Fitting a nanobody to a strand edge and helix end

A surface made of an exposed strand edge and the end of a helix poses a mixed chemical problem. Its backbone groups need hydrogen-bond partners once water is displaced, while the nonpolar side chains among them need close-fitting cover. The site considered here, on a resolvase/invertase-type recombinase catalytic domain-containing protein from Oxalobacteraceae, was of this kind, and the binder was a nanobody. All structures and binding outcomes described here were computed rather than measured.

Target sequence: MMRDVAKQAYEATKIGATGWMRPDATKGETLEGFQSVFHSAQAMQDAGLILIQQVHRESASGKKLIDAIQFMRAK

Starting nanobody: QLQLVESGGGLVQAGGSMRLSCAASGSISKDWMGWHRQAPGKQRELVAAIYKGTTAYDDSVKGRFTISRDNTKNTVYLQMNSLKVEDTAVYYCARPASTATNIYYWGQGTQVTVSS

Co-folded model of the target and the binder:
């Protein structure tokens, strides 16, 4: 089952607080599958729901895949 | 290409006030706009952000700083009151970019120095 990582992190973060979007390996989520979450975060930002603060990238694969997204919840 | 130019920084005594301006080369009315700061030896951090009628502030500046904008002038402001020495930093105007490689467009920065 693919969960909506952006939505879950957003709903778990209080207004005015910082949250993180991360893949959960215990649920079989991969870094490759996580890449689309950045586009979900951008859509939320464009709607004024969040402001993306940092995008972290791993160094192990040589592809510099996004492995976490930090955001501030505005609404 | 969007350009952001900050102005208004300088030296101020603790307890004083200062207003920063950020002039954008194009329309900002539909975008997040923000002020970030970077103190010596620290990472750049969000200070305040504005999206249409919504504002957000870092806890360390709530009640002292006010972000606003004038869409007819494509300008964002940061009014800073009750300044503290720990507010000393380079202040950057920022607008989100549409790429994952560089998530913000940045201005050049303006130095704010608060002396005791």

Residues are numbered sequentially along each chain, without an antibody numbering scheme. In the starting model, the nanobody's Trp32, in CDR1, lay where the target's helix turned into a strand. CDR2 covered that turn and the target's C-terminal end, framework Leu46 touched target Leu51, and CDR3 ran between the helix and the strand. Each round tested one or two swaps on the running best, which was initially the starting design.

Round 1 made the CDR3 swap S98Y, and predicted affinity fell. Ser98 had hydrogen-bonded to target Gln42 through its own backbone, and Tyr98 did the same. The large ring found no additional partner, although the contacts did not show why it should cost anything. Serine was retained.

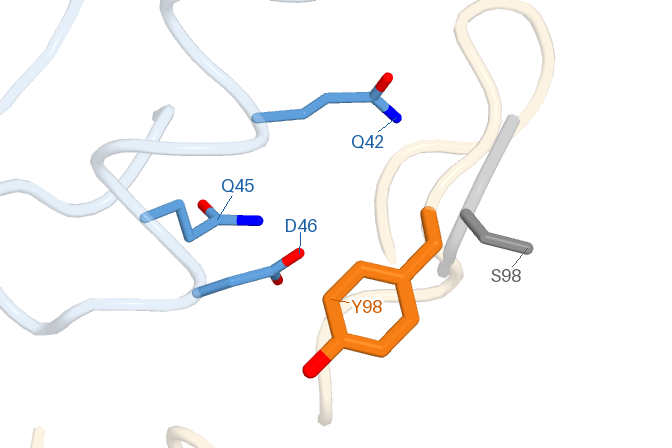
The S98Y swap beside target Gln42, Gln45 and Asp46, with the old side chain in gray, the new one in orange and target residues in blue. Only one of the repeated predictions is pictured each time, with dashes for its possible hydrogen bonds; the description keeps to bonds found in a majority of the models.

Round 2 combined T101D and I103T in CDR3, and the pair underperformed in silico. Ile103 had rested along the target strand from Ile52 to Val55, whereas the smaller, more polar threonine held no lasting contact. Asp101, like the threonine before it, only grazed target Arg57. Elsewhere, binder Asn102 gained contact with target Gln54 and Val55, but binder Leu46, Tyr51 and Pro96 each lost some packing. Uncovering the strand was a plausible cause, though the swaps were not separated. Neither was kept.

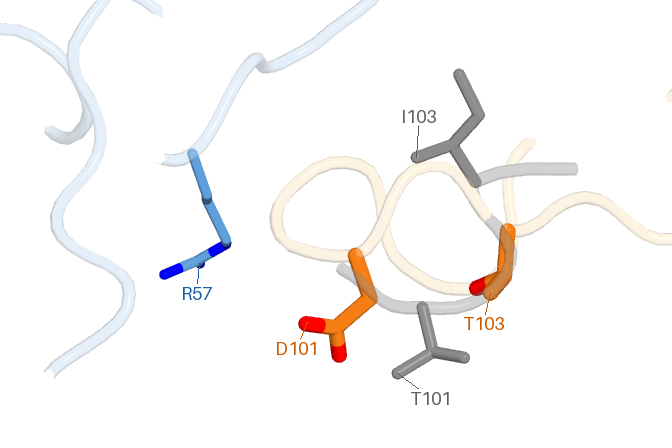
T101D and I103T with target Arg57, the old binder superimposed on the new pose.

In round 3, W32H in CDR1 and T54E in CDR2 brought a large predicted loss. Trp32 had hydrogen-bonded to the backbone of target Gln45 and Ile50 while nestling against those residues, Gly48, Leu51 and Ala74. Thr54 had leaned on target Lys75. The variant could not be placed reliably on the target and was discarded. Histidine probably could not fill the space left by the indole, but the glutamate may also have contributed.

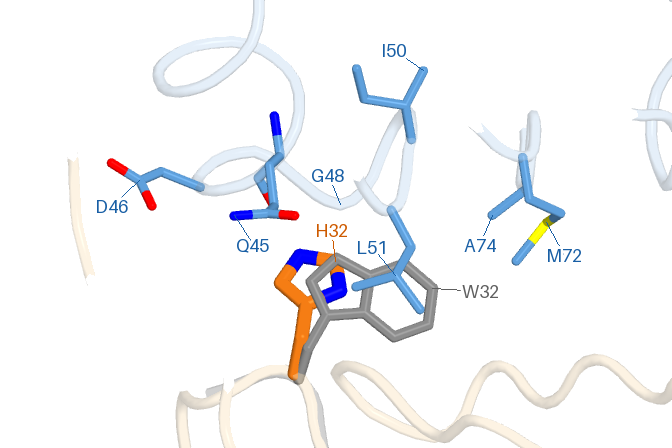
W32H among target Gln45, Gly48, Ile50, Leu51 and Ala74, with the variant superimposed on the earlier pose.

Round 4 tried I103L in CDR3, which left predicted affinity about the same. Leucine still covered target Ile52, Gln54 and Val55, and exchanged contact with Gln53 for contact with Phe38. This largely nonpolar patch seemed to accept either branching pattern in an aliphatic side chain of that size. The running best kept isoleucine.

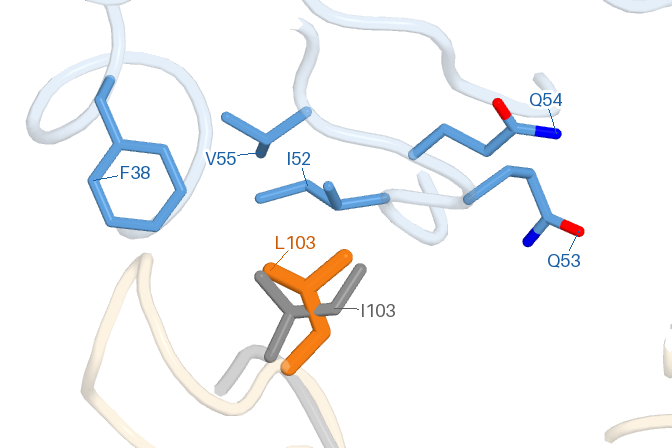
I103L beside target Phe38 and the strand from Ile52 to Val55.

With T54K in round 5, the modelled interaction became much weaker. The CDR2 threonine had packed against target Lys75, and its replacement left no dependable bound arrangement. Repulsion between the lysines was one possible reason, and loss of threonine's compact shape another. The swap was dropped.

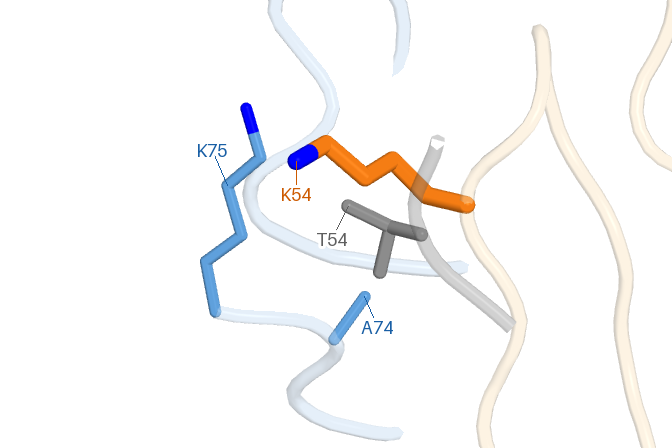
T54K next to target Ala74 and Lys75.

Round 6 tested T54N at the same position, and this design was predicted to bind far worse, again without a trustworthy pose. Because asparagine is neutral, charge repulsion could not explain both results. A better inference, also compatible with the glutamate in round 3, was that threonine's short, beta-branched side chain suited either the fit against the target's terminus or the shape of CDR2 itself. Thr54 stayed.

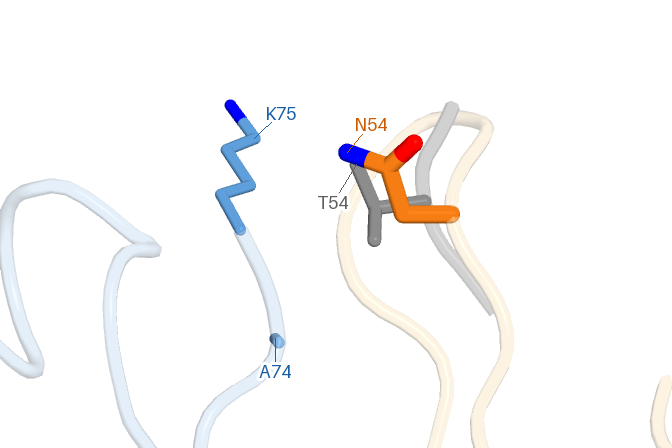
T54N next to target Ala74 and Lys75.

Round 7 paired Y51L in CDR2 with Y104W in CDR3, and predicted affinity fell steeply. Tyr51 had hydrogen-bonded to the backbone of target Asp46 and lain against Ala47 and Gly48, while Tyr104 had bonded to the backbone of target Ile52. Leucine has no polar side-chain group, and tryptophan needs more room than tyrosine. With no reliable model of the complex, this round alone could not apportion the loss, and both swaps were set aside.

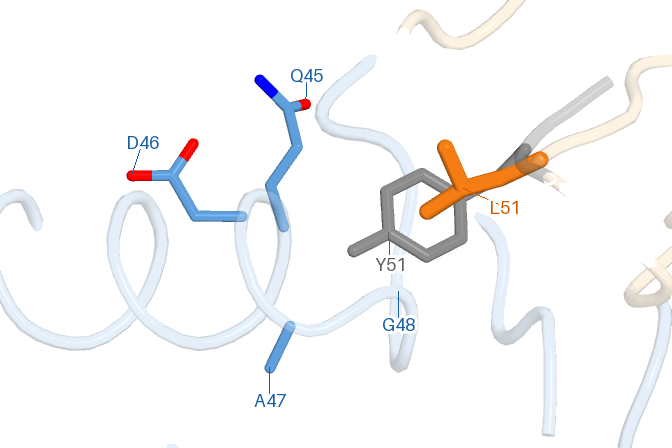
Y51L beside target Gln45, Asp46, Ala47 and Gly48.

In round 8, W32Y in CDR1 with A49F in CDR2 underperformed by a wide margin in silico. No convincing complex emerged, and the pair was rejected. Tyrosine is aromatic, but it reproduces neither the outline of the indole nor the position of its hydrogen-bond donor. Ala49 had only brushed target Leu51, so a phenyl ring there may have added crowding. Either change could have been responsible.

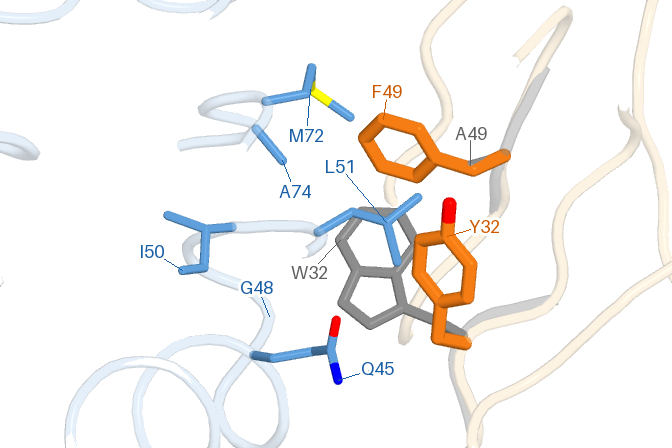
W32Y and A49F near target Gln45, Ile50, Leu51 and Met72, with the variant overlaid on the earlier pose.

Round 9 introduced T101W and Y104N into CDR3, giving a large predicted loss. The first put a bulky ring where threonine had scarcely reached target Arg57. The second removed the aromatic side chain from the residue bonded to target Ile52. The variant's placement was too uncertain to show which mattered, and neither was carried forward.

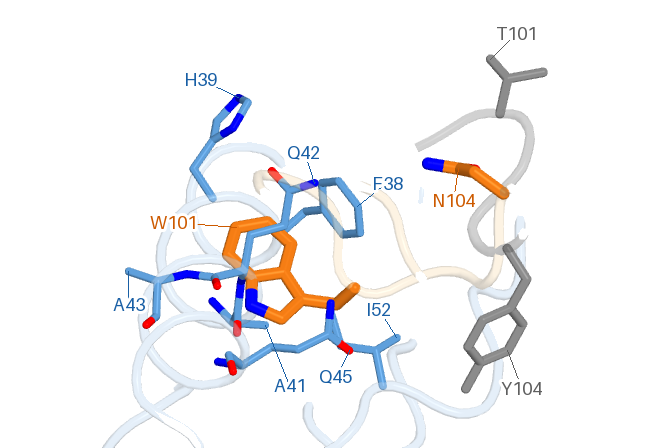
T101W and Y104N with target Phe38, Gln42, Gln45 and Ile52, the variant overlaid on the earlier pose.

Round 10 combined Y51L and I103L, and the modelled interaction was essentially unchanged. Leu103 packed as it had in round 4. Leu51 gave up the hydrogen bond to target Asp46 and only skimmed the helix end, while binder Trp32 lost its bond and packing with target Ile50. The contacts did not explain why these losses were tolerated. The result did suggest that Y104W was the main liability in round 7. The starting design remained the running best.

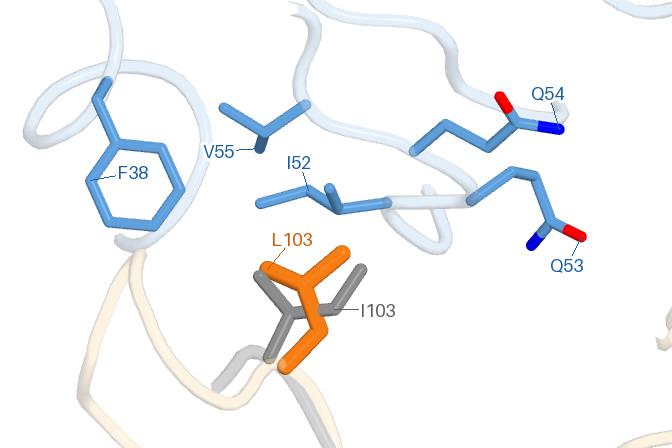
I103L with target Phe38, Ile52, Gln53, Gln54 and Val55.

The single swap Y104R, in round 11, was predicted to bind far worse. Tyr104 had met the target strand at the backbone of Ile52, whereas the arginine variant settled into no credible pose and was dropped. Since tryptophan, asparagine and arginine had all accompanied large losses, the position appeared to need something close to tyrosine's shape, beyond mere aromaticity or hydrogen-bonding ability.

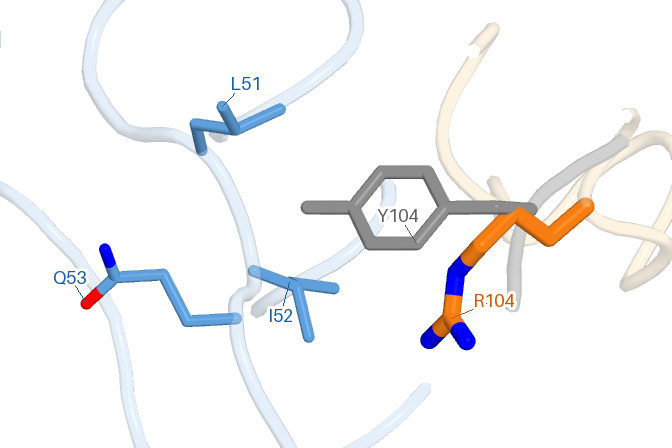
Y104R beside target Leu51, Ile52 and Gln53, with the variant placed on the earlier pose.

Round 12 made the swap Y51H in CDR2, and predicted affinity rose. Histidine preserved the hydrogen bond to the backbone of target Asp46 and the packing against Gly48, giving up only Ala47. No new contact accounted for the gain. Carbonyls at the end of a helix often lack partners, and a compact ring may have reached one more comfortably than tyrosine did, while leucine had offered no donor at all. His51 entered the running best.

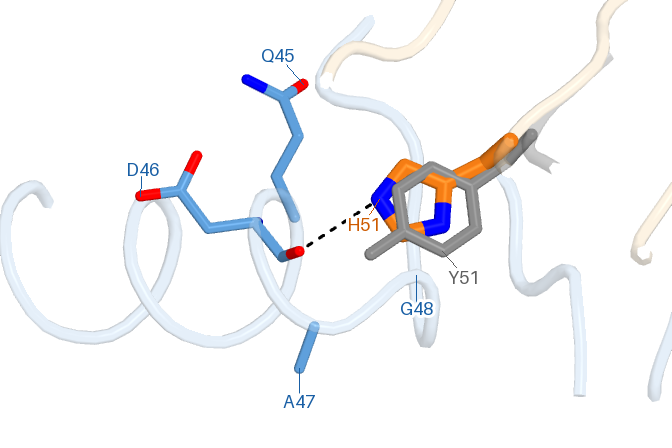
Y51H beside target Gln45, Asp46, Ala47 and Gly48.

In round 13, A56L in CDR2 and S98A in CDR3 together outperformed that design in silico. Ala56 had touched only target Met72, but leucine spread across Leu51, Met72 and Ala74, and binder Thr54 also came against Ala74. Ala98 kept the bond to target Gln42, as expected for one made through the binder's backbone. Fuller burial of the hydrophobic patch was the likelier explanation, although neither swap was tested alone. Both were carried forward.

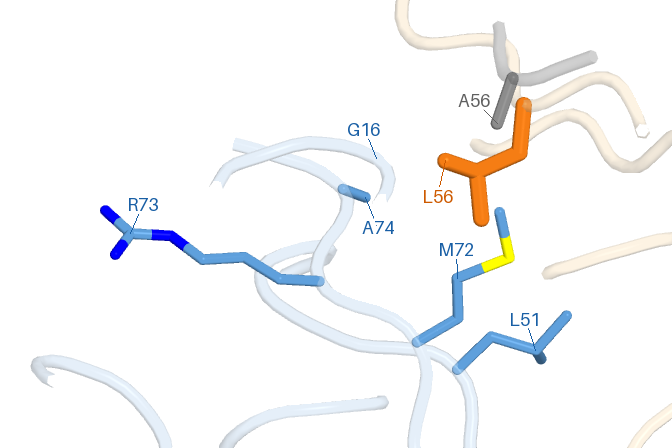
A56L with target Gly16, Leu51, Met72, Arg73 and Ala74.

Round 14 applied A97T and T101D in CDR3, producing a predicted gain. Thr97, like alanine, hardly touched target Gln42. Asp101, however, turned a glancing contact with target Arg57 into a salt bridge. Relative to the preceding model, binder Ile103 shifted from target Gln54 onto Ile52 and Gln53, and Tyr104 added a hydrogen bond to Gln53. The same aspartate had formed no bridge in round 2, suggesting that the charge pair depended on how the rest of the loop was seated. Both swaps joined the running best, their separate contributions unresolved.

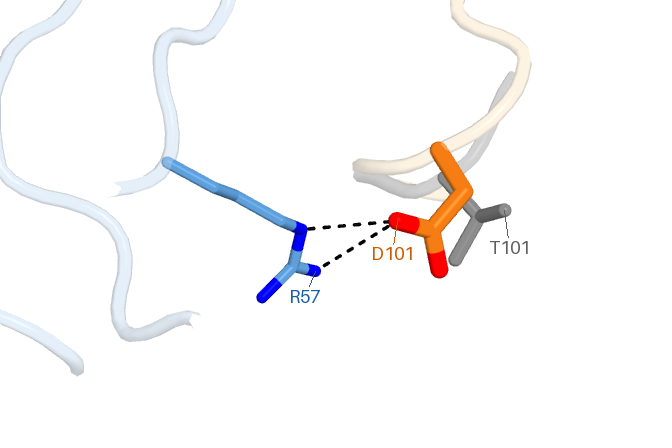
T101D and target Arg57.

After P96D in round 15, the modelled interaction was much weaker. Pro96, in CDR3, had packed against target Gln45, while aspartate made only marginal contact with Gln45 and Leu51. Binder Ala98 and Ala100 gained contacts with target Ile52 and Arg57, respectively, but Leu46 left target Leu51 and Ile103 left Ile52 and Gln53. Proline's rigidity had probably helped shape the loop, and an unpaired charge at the interface may have added a desolvation cost. Proline was retained.

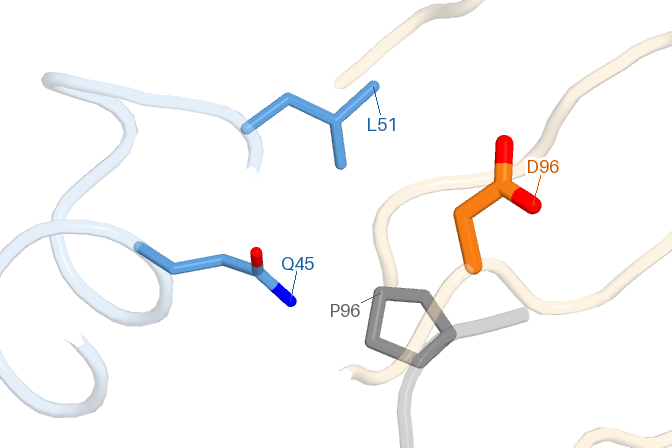
P96D near target Gln45 and Leu51.

Round 16 joined H51Q in CDR2 to A100Y in CDR3, and the design was predicted to bind worse. Gln51 bonded to the backbone of target Asp46 and Gly48 but lost histidine's packing. Tyr100 extended beyond alanine's contact with target Phe38 to reach Arg57 and Ile66. Meanwhile, binder Ile103 slipped from target Ile52 and Gln53 back to Gln54. The added contacts may have come at the expense of the fit along the strand, though neither swap could be singled out. Both were discarded.

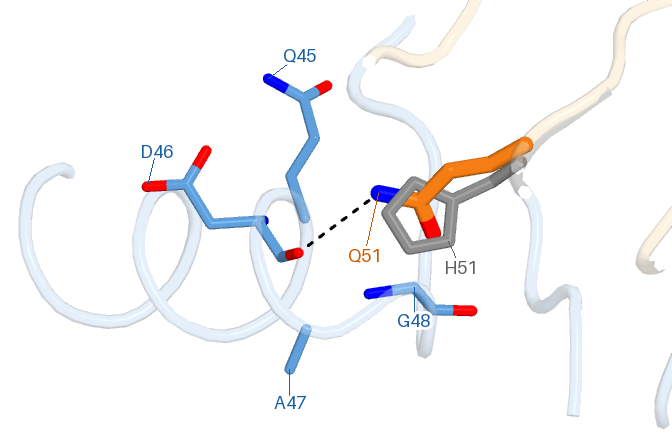
H51Q beside target Gln45, Asp46, Ala47 and Gly48.

The best design overall was that of round 14, carrying Y51H, A56L, A97T, S98A and T101D. It was predicted to bind far better than the starting nanobody, and its interface was modelled with confidence.

Final nanobody: QLQLVESGGGLVQAGGSMRLSCAASGSISKDWMGWHRQAPGKQRELVAAIHKGTTLYDDSVKGRFTISRDNTKNTVYLQMNSLKVEDTAVYYCARPTATADNIYYWGQGTQVTVSS

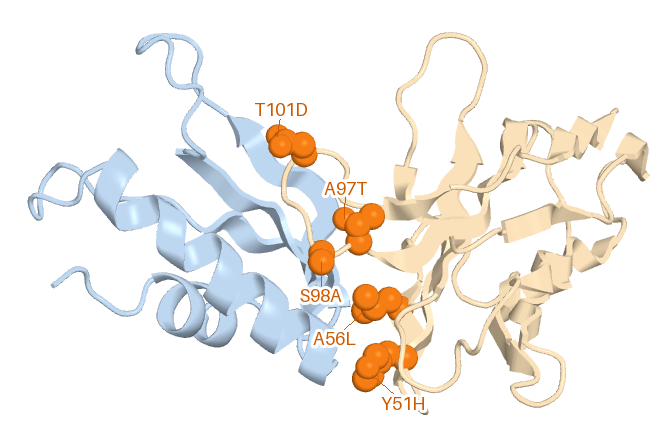
The whole final complex, with the target in pale blue, the binder in pale orange and side chains that differ from the start as orange spheres.

Taken together, the predictions favored a binder that satisfied the target's exposed backbone and covered the nonpolar surface beside it. The backbone bonds came from tryptophan at binder position 32, a compact donor ring such as histidine at 51, and tyrosine at 104. The cover came from leucine at 56, over target Leu51, Met72 and Ala74, and from isoleucine or leucine at 103, along the strand. Threonine at 54 and proline at 96 were best left in place, and aspartate at 101 could pair with target Arg57 when CDR3 was suitably seated. The predictions disfavored replacing Tyr104, as well as designs that replaced Trp32, put a small polar residue at 103, or placed bulky rings at 98 or 100, even where a ring touched more of the target.